Student: How does an antibody hold on to a helical surface that mixes greasy side chains with charges of both signs? That is the problem posed by this TolC family protein from a Rhodospirillaceae bacterium.

The target, possibly a single domain, is: MKLSWQSLLTARNRLDLLENAVNIATEVFISRKKLREAGKETVINVLDAENEVSNAQINYTAASYDERLSIYQLLLSMGRLNPAFLNLS

The starting Fv is: VH: EVQLVESGGGLVKPGGSLRLSCAASGYTSNFRGMHWVRQAPGKGLEWIGYIRPFLDETHYNEKFKTRFTISVDKAKNSAYLQMNSLRAEDTAVYYCTRELPGQYYFAYWGQGTLVTVSS VL: DIQMTQSPSSLSASVGDRVTITCRASEYINDFLAWYQQKPGKVPKLLIYDADNLQTGVPSRFSGTGSGTDYTLTISSLQPEDVATYFCQQYTFTSYTFGQGTKLEIK

Modelled complex:
Amino acid sequence: MKLSWQSLLTARNRLDLLENAVNIATEVFISRKKLREAGKETVINVLDAENEVSNAQINYTAASYDERLSIYQLLLSMGRLNPAFLNLS
Amino acid sequence: EVQLVESGGGLVKPGGSLRLSCAASGYTSNFRGMHWVRQAPGKGLEWIGYIRPFLDETHYNEKFKTRFTISVDKAKNSAYLQMNSLRAEDTAVYYCTRELPGQYYFAYWGQGTLVTVSS
Amino acid sequence: DIQMTQSPSSLSASVGDRVTITCRASEYINDFLAWYQQKPGKVPKLLIYDADNLQTGVPSRFSGTGSGTDYTLTISSLQPEDVATYFCQQYTFTSYTFGQGTKLEIK
Repeated sequence: MKLSWQSLLTARNRLDLLENAVNIATEVFISRKKLREAGKETVINVLDAENEVSNAQINYTAASYDERLSIYQLLLSMGRLNPAFLNLS
Repeated sequence: EVQLVESGGGLVKPGGSLRLSCAASGYTSNFRGMHWVRQAPGKGLEWIGYIRPFLDETHYNEKFKTRFTISVDKAKNSAYLQMNSLRAEDTAVYYCTRELPGQYYFAYWGQGTLVTVSS
Repeated sequence: DIQMTQSPSSLSASVGDRVTITCRASEYINDFLAWYQQKPGKVPKLLIYDADNLQTGVPSRFSGTGSGTDYTLTISSLQPEDVATYFCQQYTFTSYTFGQGTKLEIK
């Protein structure tokens, strides 16, 4: 029970960190695009920033599923998990 | 500064449909939930559901799941509540509210929009 | 969905009184609980988050305690401006249910 709660808290903390990483990568990308438009940034550096946004988003997506799994593990340990609760179709 | 503005409320006949809008500004994360909450006149608060825009992740109060749908327009920072098969008991003020980073509770509320379901 | 039961449903007290309002969850909610104040004709205002943390700008006479399934909002010395309906809300998993509310009035 308590280890399952700790897993949920850990998953949620990781989500908060990864959301921030996406926001930071996105601001870098936007900044480099603007510098590119002003002729002060290379295309390669814009593409590198875009790749970092994509990587951060992939990491966030994986962490989002992990948080969901932690919720379901807790519900199962509490005897509350069933097909209707999962909204399976 | 976080601001939430609901619109689309009005008078509708039983069995009808209505779509509410919630425009958000000041804080525009695609990762945090945009929620709908309602309050019938003289009654308590009732949570309807949310959407997290990035993955289009929705969750609903089971009471509303078959008649109400939440959606989002990420470009406009707007959430929508589509209400179908409306009944007299759906008469309420409808609020949108929003999670902020690291938060799962509601620090910011719109002013609400009134929906009246009456013949 | 986790059910939230508040008590009392209504309460009348004098200025200066210590007021307590309780909220019970149908499941263990691990302090994922907030308290809201709604004055007549106004939108709800967050008072307490994560069971015992005071929101910025909320007077220090408000406090939250509790754990597990049982939580309490306390007003240490009731003021005239505290006339409102108070709601608890849980946000433990994927549903965000409210208690039915407690209407607080001044004698």

Tutor: It has to cover nonpolar surface while finding partners for any charges it buries. All structures and binding outcomes here are computed, not measured. Numbering runs sequentially along each chain; antibody residues carry VH or VL, and the others belong to the target.

Initially, VL loops gather around W5, and VH loops reach D16, E19 and Y60. Each candidate is built on, and compared with, the best design so far.

Student: Evaluate VH H59E with VL F32Y and F93Q: better binder, worse binder, or equivalent?

Tutor: Worse, by prediction. VH E59 gains a salt bridge to R68, but VH E57 loses its own. VL Y32 keeps W5 and loses L9. In CDR-L3, VL F93 lies against W5, L8, I71, L74, L75 and M78, whereas glutamine only grazes R12 and I71. Giving up that hydrophobic packing is the likeliest cost, though the mutations come together.

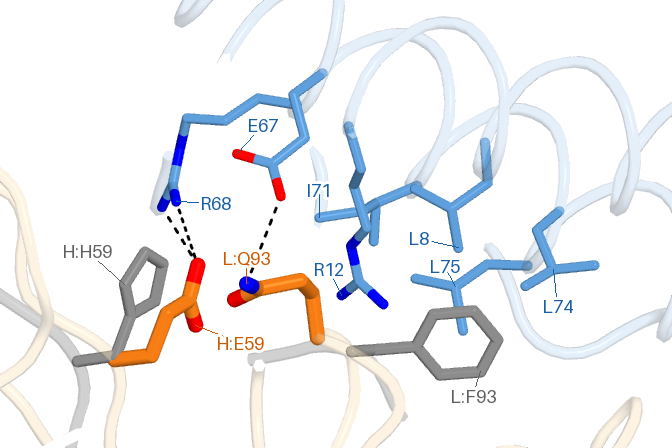
VL F93Q and VH H59E near R68, I71 and L75, with old side chains gray, new ones orange and target residues blue. In every panel, a dashed line is a polar contact in that particular model; the text counts only contacts that most of the models share.

Student: Tell me if VH Y27D and R52S with VL F93P compromise binding.

Tutor: Yes, predicted binding suffers badly, and no reliable pose emerges. The mutations remove VH Y27's hydrogen bond to E19, VH R52's faint contact with E67, and the VL F93 ring. Proline also constrains the backbone, but blame can't be assigned.

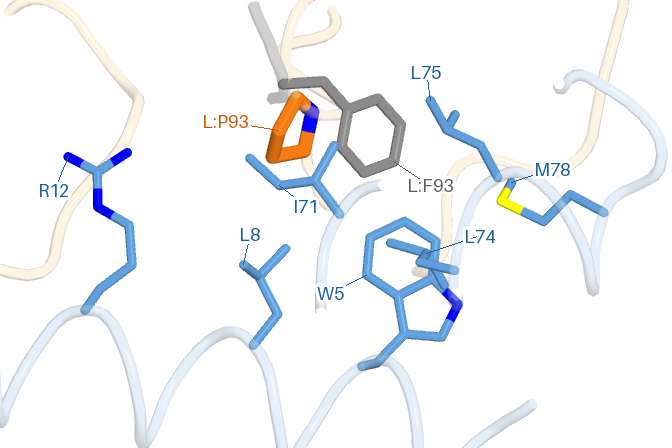
VL F93P near W5, I71, L74 and L75.

Student: Would VH F31L, P101R and G102S tighten or loosen the grip on the target?

Tutor: Tighten it, the predictions say. In CDR-H1, VH L31 keeps the phenylalanine's contacts with E19, V22 and Y60, adding a backbone hydrogen bond to Y60. In CDR-H3, proline and glycine hardly reach the target; now VH R101 forms a salt bridge with D16, while VH S102 rests against L15 and hydrogen-bonds to E19 and Y60.

CDR-H1 loses some bonds to D16 and E19, but supplying donors from CDR-H3 plausibly suits these acids. All three mutations carry forward, with the credit shared.

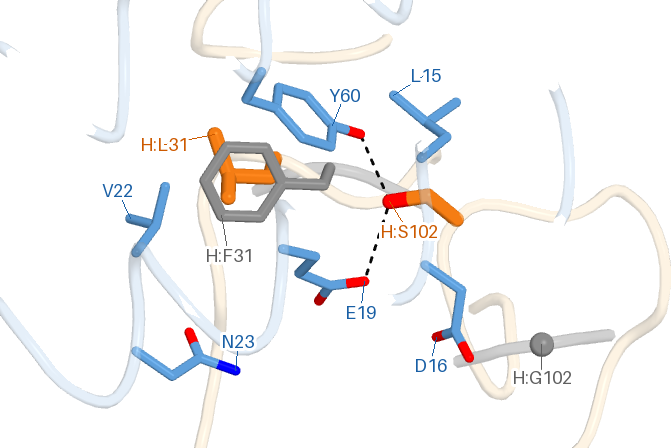
VH F31L and G102S near L15, D16, E19 and Y60.

Student: How does VH S29H rate: better, worse or equivalent?

Tutor: Equivalent in predicted binding. The CDR-H1 serine skims E19 and N23, and histidine skims only N23. Elsewhere, VH Q103 gains contacts while VH S102 loses some, perhaps an even trade. Serine stays.

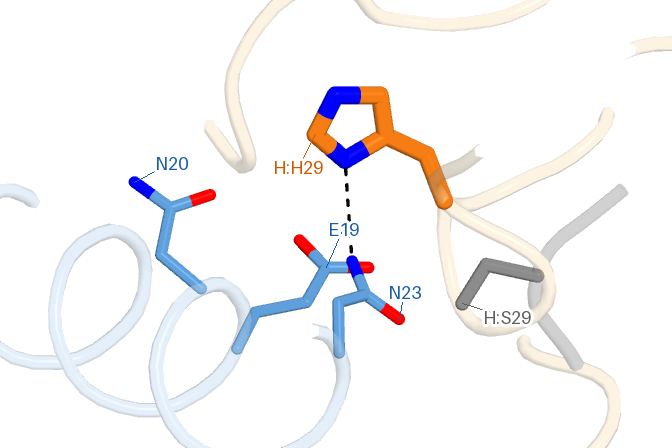
VH S29H near E19, N20 and N23.

Student: Does VL T94I compromise binding?

Tutor: Yes, binding is predicted to weaken. Isoleucine keeps this CDR-L3 position's contact with F85 and adds R68. However, VH R52 now sits close to R68, and VH L31 loses its bond to Y60. Repulsion between the arginines may outweigh the added packing.

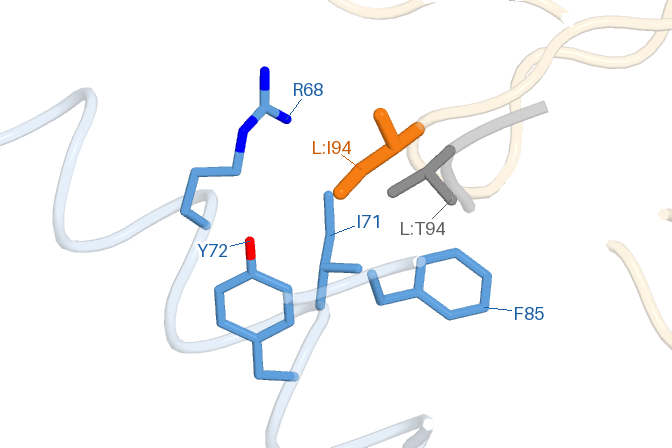
VL T94I near R68, I71 and F85.

Student: Would VH Y104N with VL Y28G and F93I tighten or loosen the grip?

Tutor: Loosen it, as modelled. VH Y104 lies against R12 and hydrogen-bonds to E67, and asparagine scarcely reaches either. Glycine gives up VL Y28's packing against W5. VL I93 holds I71 and L75 but loses W5, L74 and M78. Three rings go at once, and a new salt bridge from VH R52 to E67 apparently can't compensate.

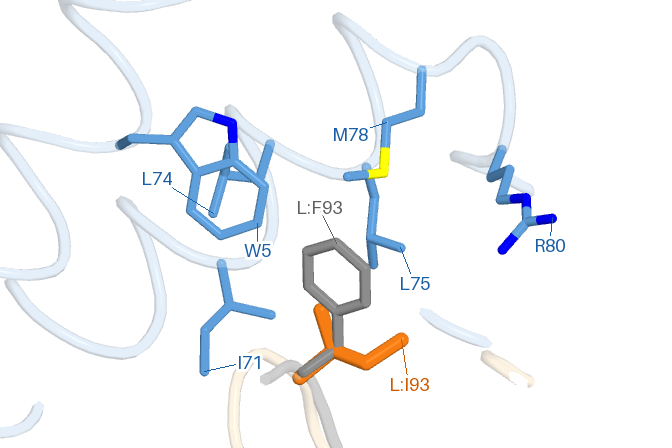
VL F93I near W5, I71, L74, L75 and M78.

Student: Evaluate VH R101K: better, worse or equivalent?

Tutor: The two are computed to be equivalent. Lysine still leans on D16 but lacks arginine's salt bridge, suggesting that this particular bridge contributes little. Arginine is retained.

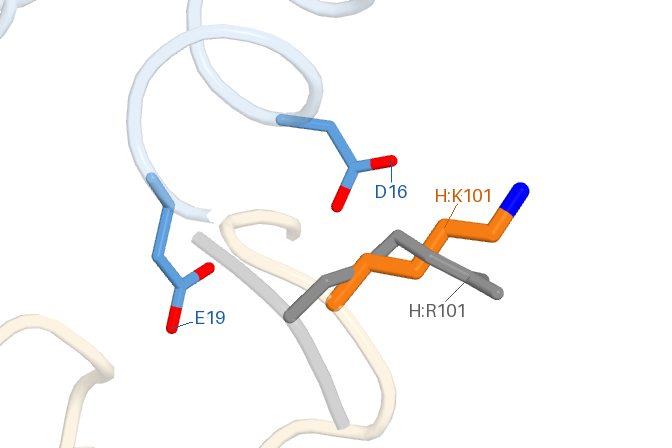
VH R101K near D16 and E19.

Student: Tell me if VH R52M with VL E27D and Y28I compromises binding.

Tutor: It does, in the prediction. VH position 52 makes only glancing contacts either way, and VL D27 preserves the salt bridge to R80. But VL I28 loses most of tyrosine's contact with W5, and VH L31 slips from E19 and its bond to Y60. A branched side chain may cover tryptophan less well than a ring, though that mutation isn't isolated.

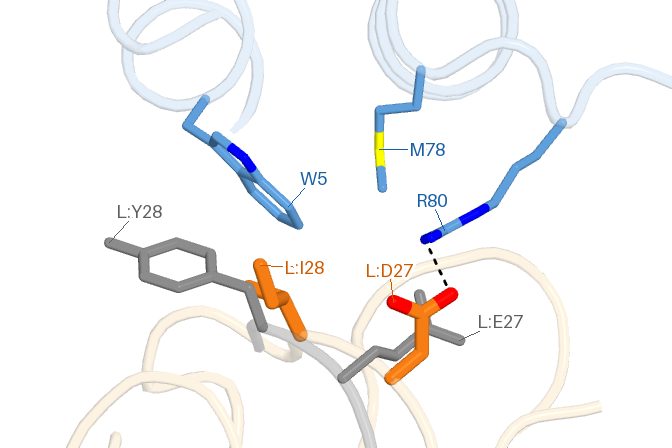
VL E27D and Y28I near W5, M78 and R80.

Student: Tighter or looser with VH L31F and R101I plus VL Y28R?

Tutor: Predicted to be much looser, without a trustworthy pose. VH position 31 regains its original ring, position 101 loses its positive charge beside D16, and arginine replaces the VL tyrosine against W5. With no new contacts to inspect, the cause stays open.

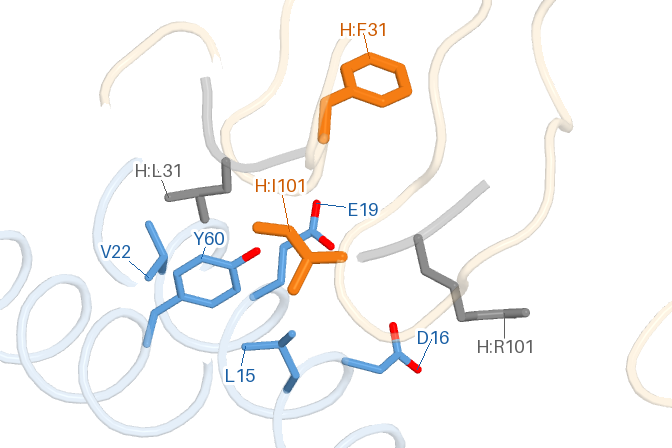
VH L31F and R101I near D16, E19 and Y60, with the candidate laid onto the earlier design's pose.

Student: Evaluate VH R32K: better binder, worse binder, or equivalent?

Tutor: A better binder, by prediction. In CDR-H1, arginine forms a salt bridge with E19. Lysine bridges to D16 instead, still touches E19, and hydrogen-bonds to N20. The backbones of VH S29 and L31 now bond to N23, and VH R52 settles against E19, while VH L31 gives up its earlier contacts.

The charge is unchanged, so lysine's more compact tip probably allows a better arrangement along this helix. This becomes the best design so far.

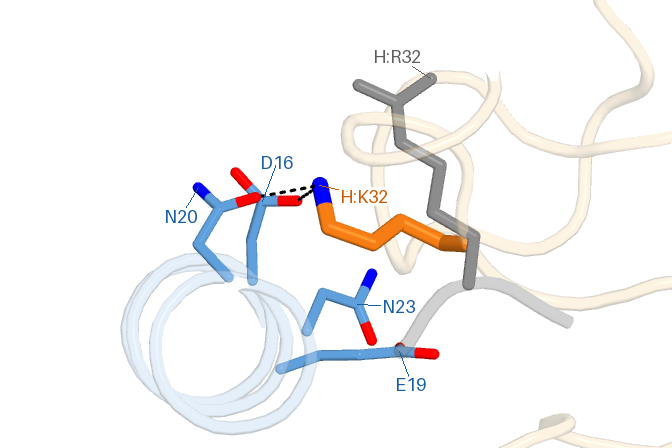
VH R32K near D16, E19, N20 and N23, with the old binder laid onto the new pose.

Student: Do VH E57Y, H59Y and R101Y compromise binding?

Tutor: Yes, weaker binding is expected. In CDR-H2, VH E57 and H59 hydrogen-bond to Y60 and R68 respectively. The tyrosines lose both bonds, with VH Y59 resting on L88 instead. VH Y101 still touches D16. The backbone bonds to N23 and VH K32's salt bridge also vanish, so the bulk may displace the polar network.

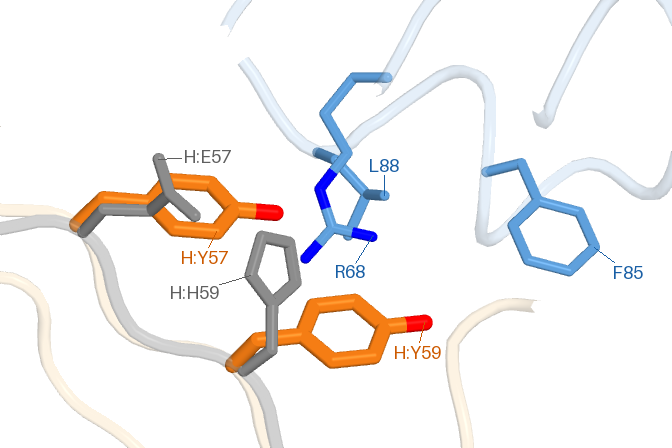
VH E57Y and H59Y near R68, F85 and L88, with the old binder laid onto the new pose.

Student: Would VH Y104E with VL E27Q and F93D tighten or loosen the grip?

Tutor: Loosen it greatly, in a model whose pose also shifts. VH E104 keeps R12 but loses E67, a fellow acid. VL Q27 trades the R80 salt bridge for a hydrogen bond. VL D93 abandons nearly all the ring's packing. A carboxylate is costly to bury among nonpolar residues, making it my main suspect of the three.

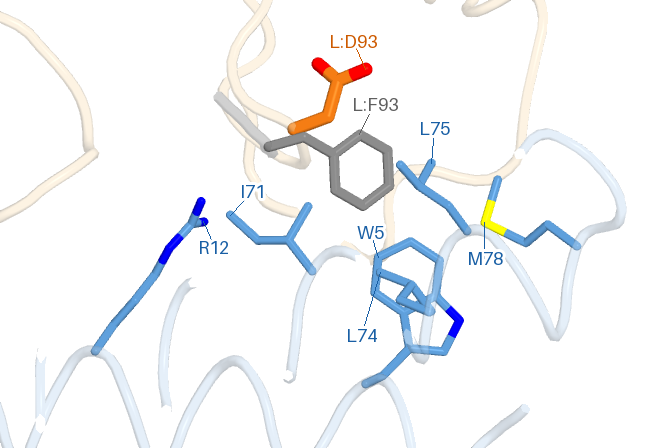
VL F93D near W5, R12, I71 and L75.

Student: Is VL T92R better, worse or equivalent?

Tutor: Far worse in predicted binding. Like threonine, arginine touches W5 and bonds to R12 through its backbone, but it brings a positive charge close to R80. That repulsion may disturb the whole fit, since the distant bonds to N23 and VH K32's bridge to D16 disappear too.

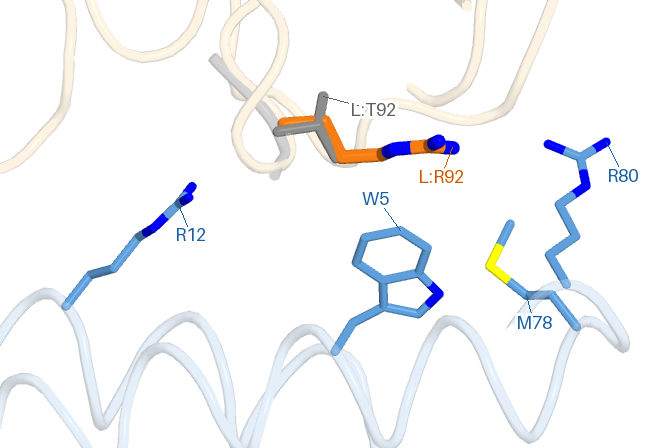
VL T92R near W5, R12, M78 and R80.

Student: Tell me if VH L100Q compromises binding.

Tutor: Yes, according to the prediction. Leucine only brushes D16, and glutamine makes no lasting target contact, so direct contacts don't explain it. The backbone bonds to N23 are lost; perhaps leucine helps support the loops from within.

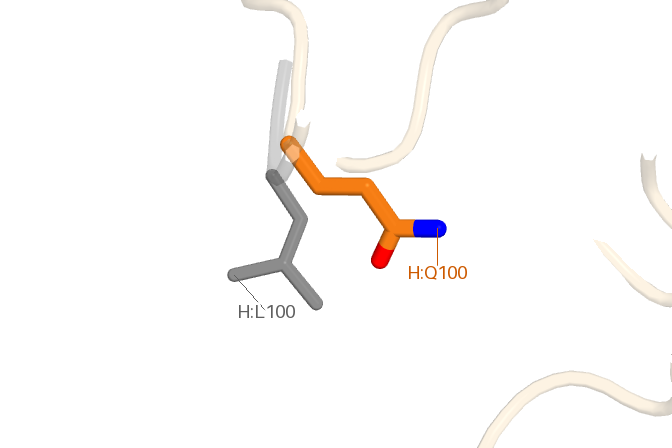
VH L100Q, with no target residue close enough to draw.

Student: Would VH L55F tighten or loosen the grip?

Tutor: The modelled grip loosens. This CDR-H2 leucine nestles among E19, V22, Q57 and Y60, whereas phenylalanine contacts only Y60 and T61. The pose shifts, breaking the backbone bonds to N23 and the salt bridge to D16. The ring seems to fit leucine's niche poorly.

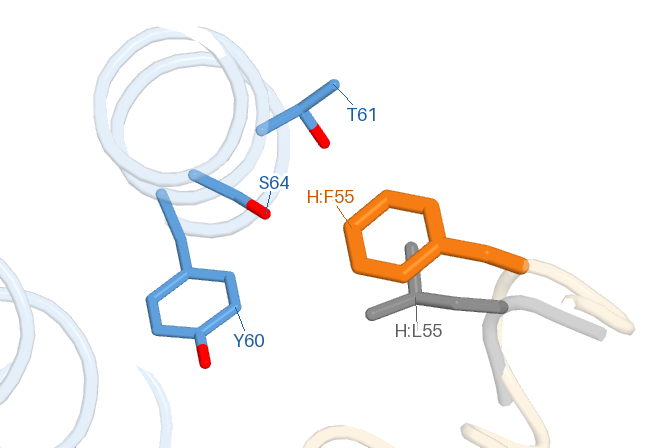
VH L55F near Y60, T61 and S64, with the old binder laid onto the new pose.

Student: Evaluate VH K32Y and R52Y with VL N30I: better, worse or equivalent?

Tutor: Predicted to be far worse, in a different pose. VH Y32 hydrogen-bonds to E19 but loses D16 and N20. VH Y52 moves to T61, giving up arginine's salt bridge to E19 and bond to Y60. VL I30 leaves W5 for I71, L74 and L75. Removing two positive charges from the acidic patch is a plausible cause, though nothing isolates it.

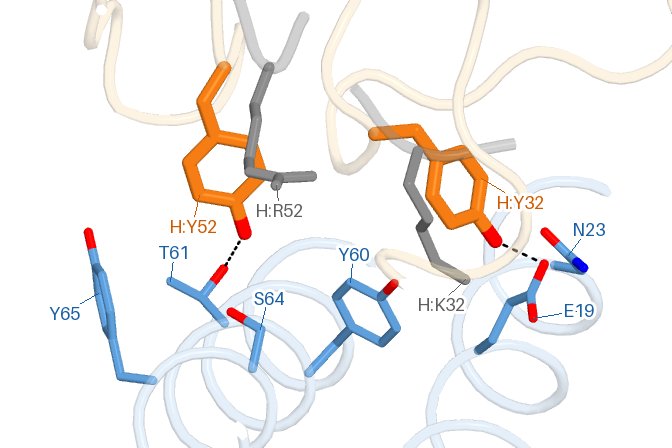
VH K32Y and R52Y near E19, Y60 and T61, with the old binder laid onto the new pose.

Student: Which design comes out best overall?

Tutor: The one carrying VH F31L, R32K, P101R and G102S, with VL unchanged. Its predicted binding is far better than the start's, and its interface is modelled with confidence.

Its sequence is: VH: EVQLVESGGGLVKPGGSLRLSCAASGYTSNLKGMHWVRQAPGKGLEWIGYIRPFLDETHYNEKFKTRFTISVDKAKNSAYLQMNSLRAEDTAVYYCTRELRSQYYFAYWGQGTLVTVSS VL: DIQMTQSPSSLSASVGDRVTITCRASEYINDFLAWYQQKPGKVPKLLIYDADNLQTGVPSRFSGTGSGTDYTLTISSLQPEDVATYFCQQYTFTSYTFGQGTKLEIK

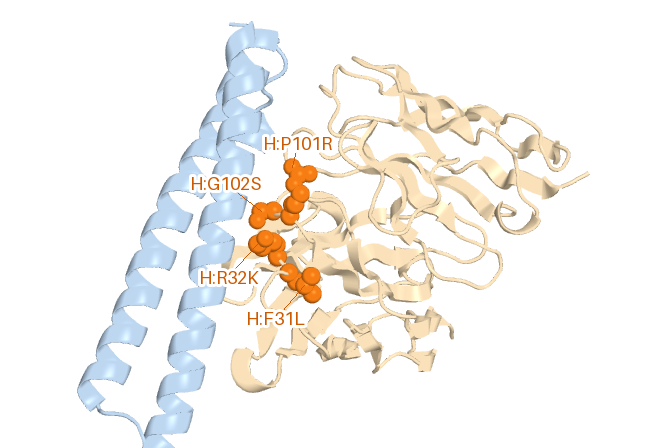
The whole final complex, with the target pale blue, the binder pale orange and side chains that differ from the start as orange spheres.

Student: So what does this target want from a binder?

Tutor: The predictions favor rings at the hydrophobic patch: VL F93 against W5, I71, L74 and L75, with VL Y28 and F32 also covering W5. VH Y104 spans R12 and E67. That evidence comes from combined mutations, so each ring's share is uncertain.

Around D16 and E19, they favor positive charges and hydrogen-bond donors: VH K32, R52 and S102. Lysine is preferred to arginine at VH position 32, while either served at 101 when compared. Leucine suits VH position 55, against V22 and Y60, and also VH position 100. Near R80, the favored design keeps acidic VL E27 and small, neutral VL T92.

They argue against a positive charge beside R80, polar or smaller replacements for VL F93, extra bulk in CDR-H2, isoleucine at VL position 94, and changes that pull the CDR-H1 backbone away from N23.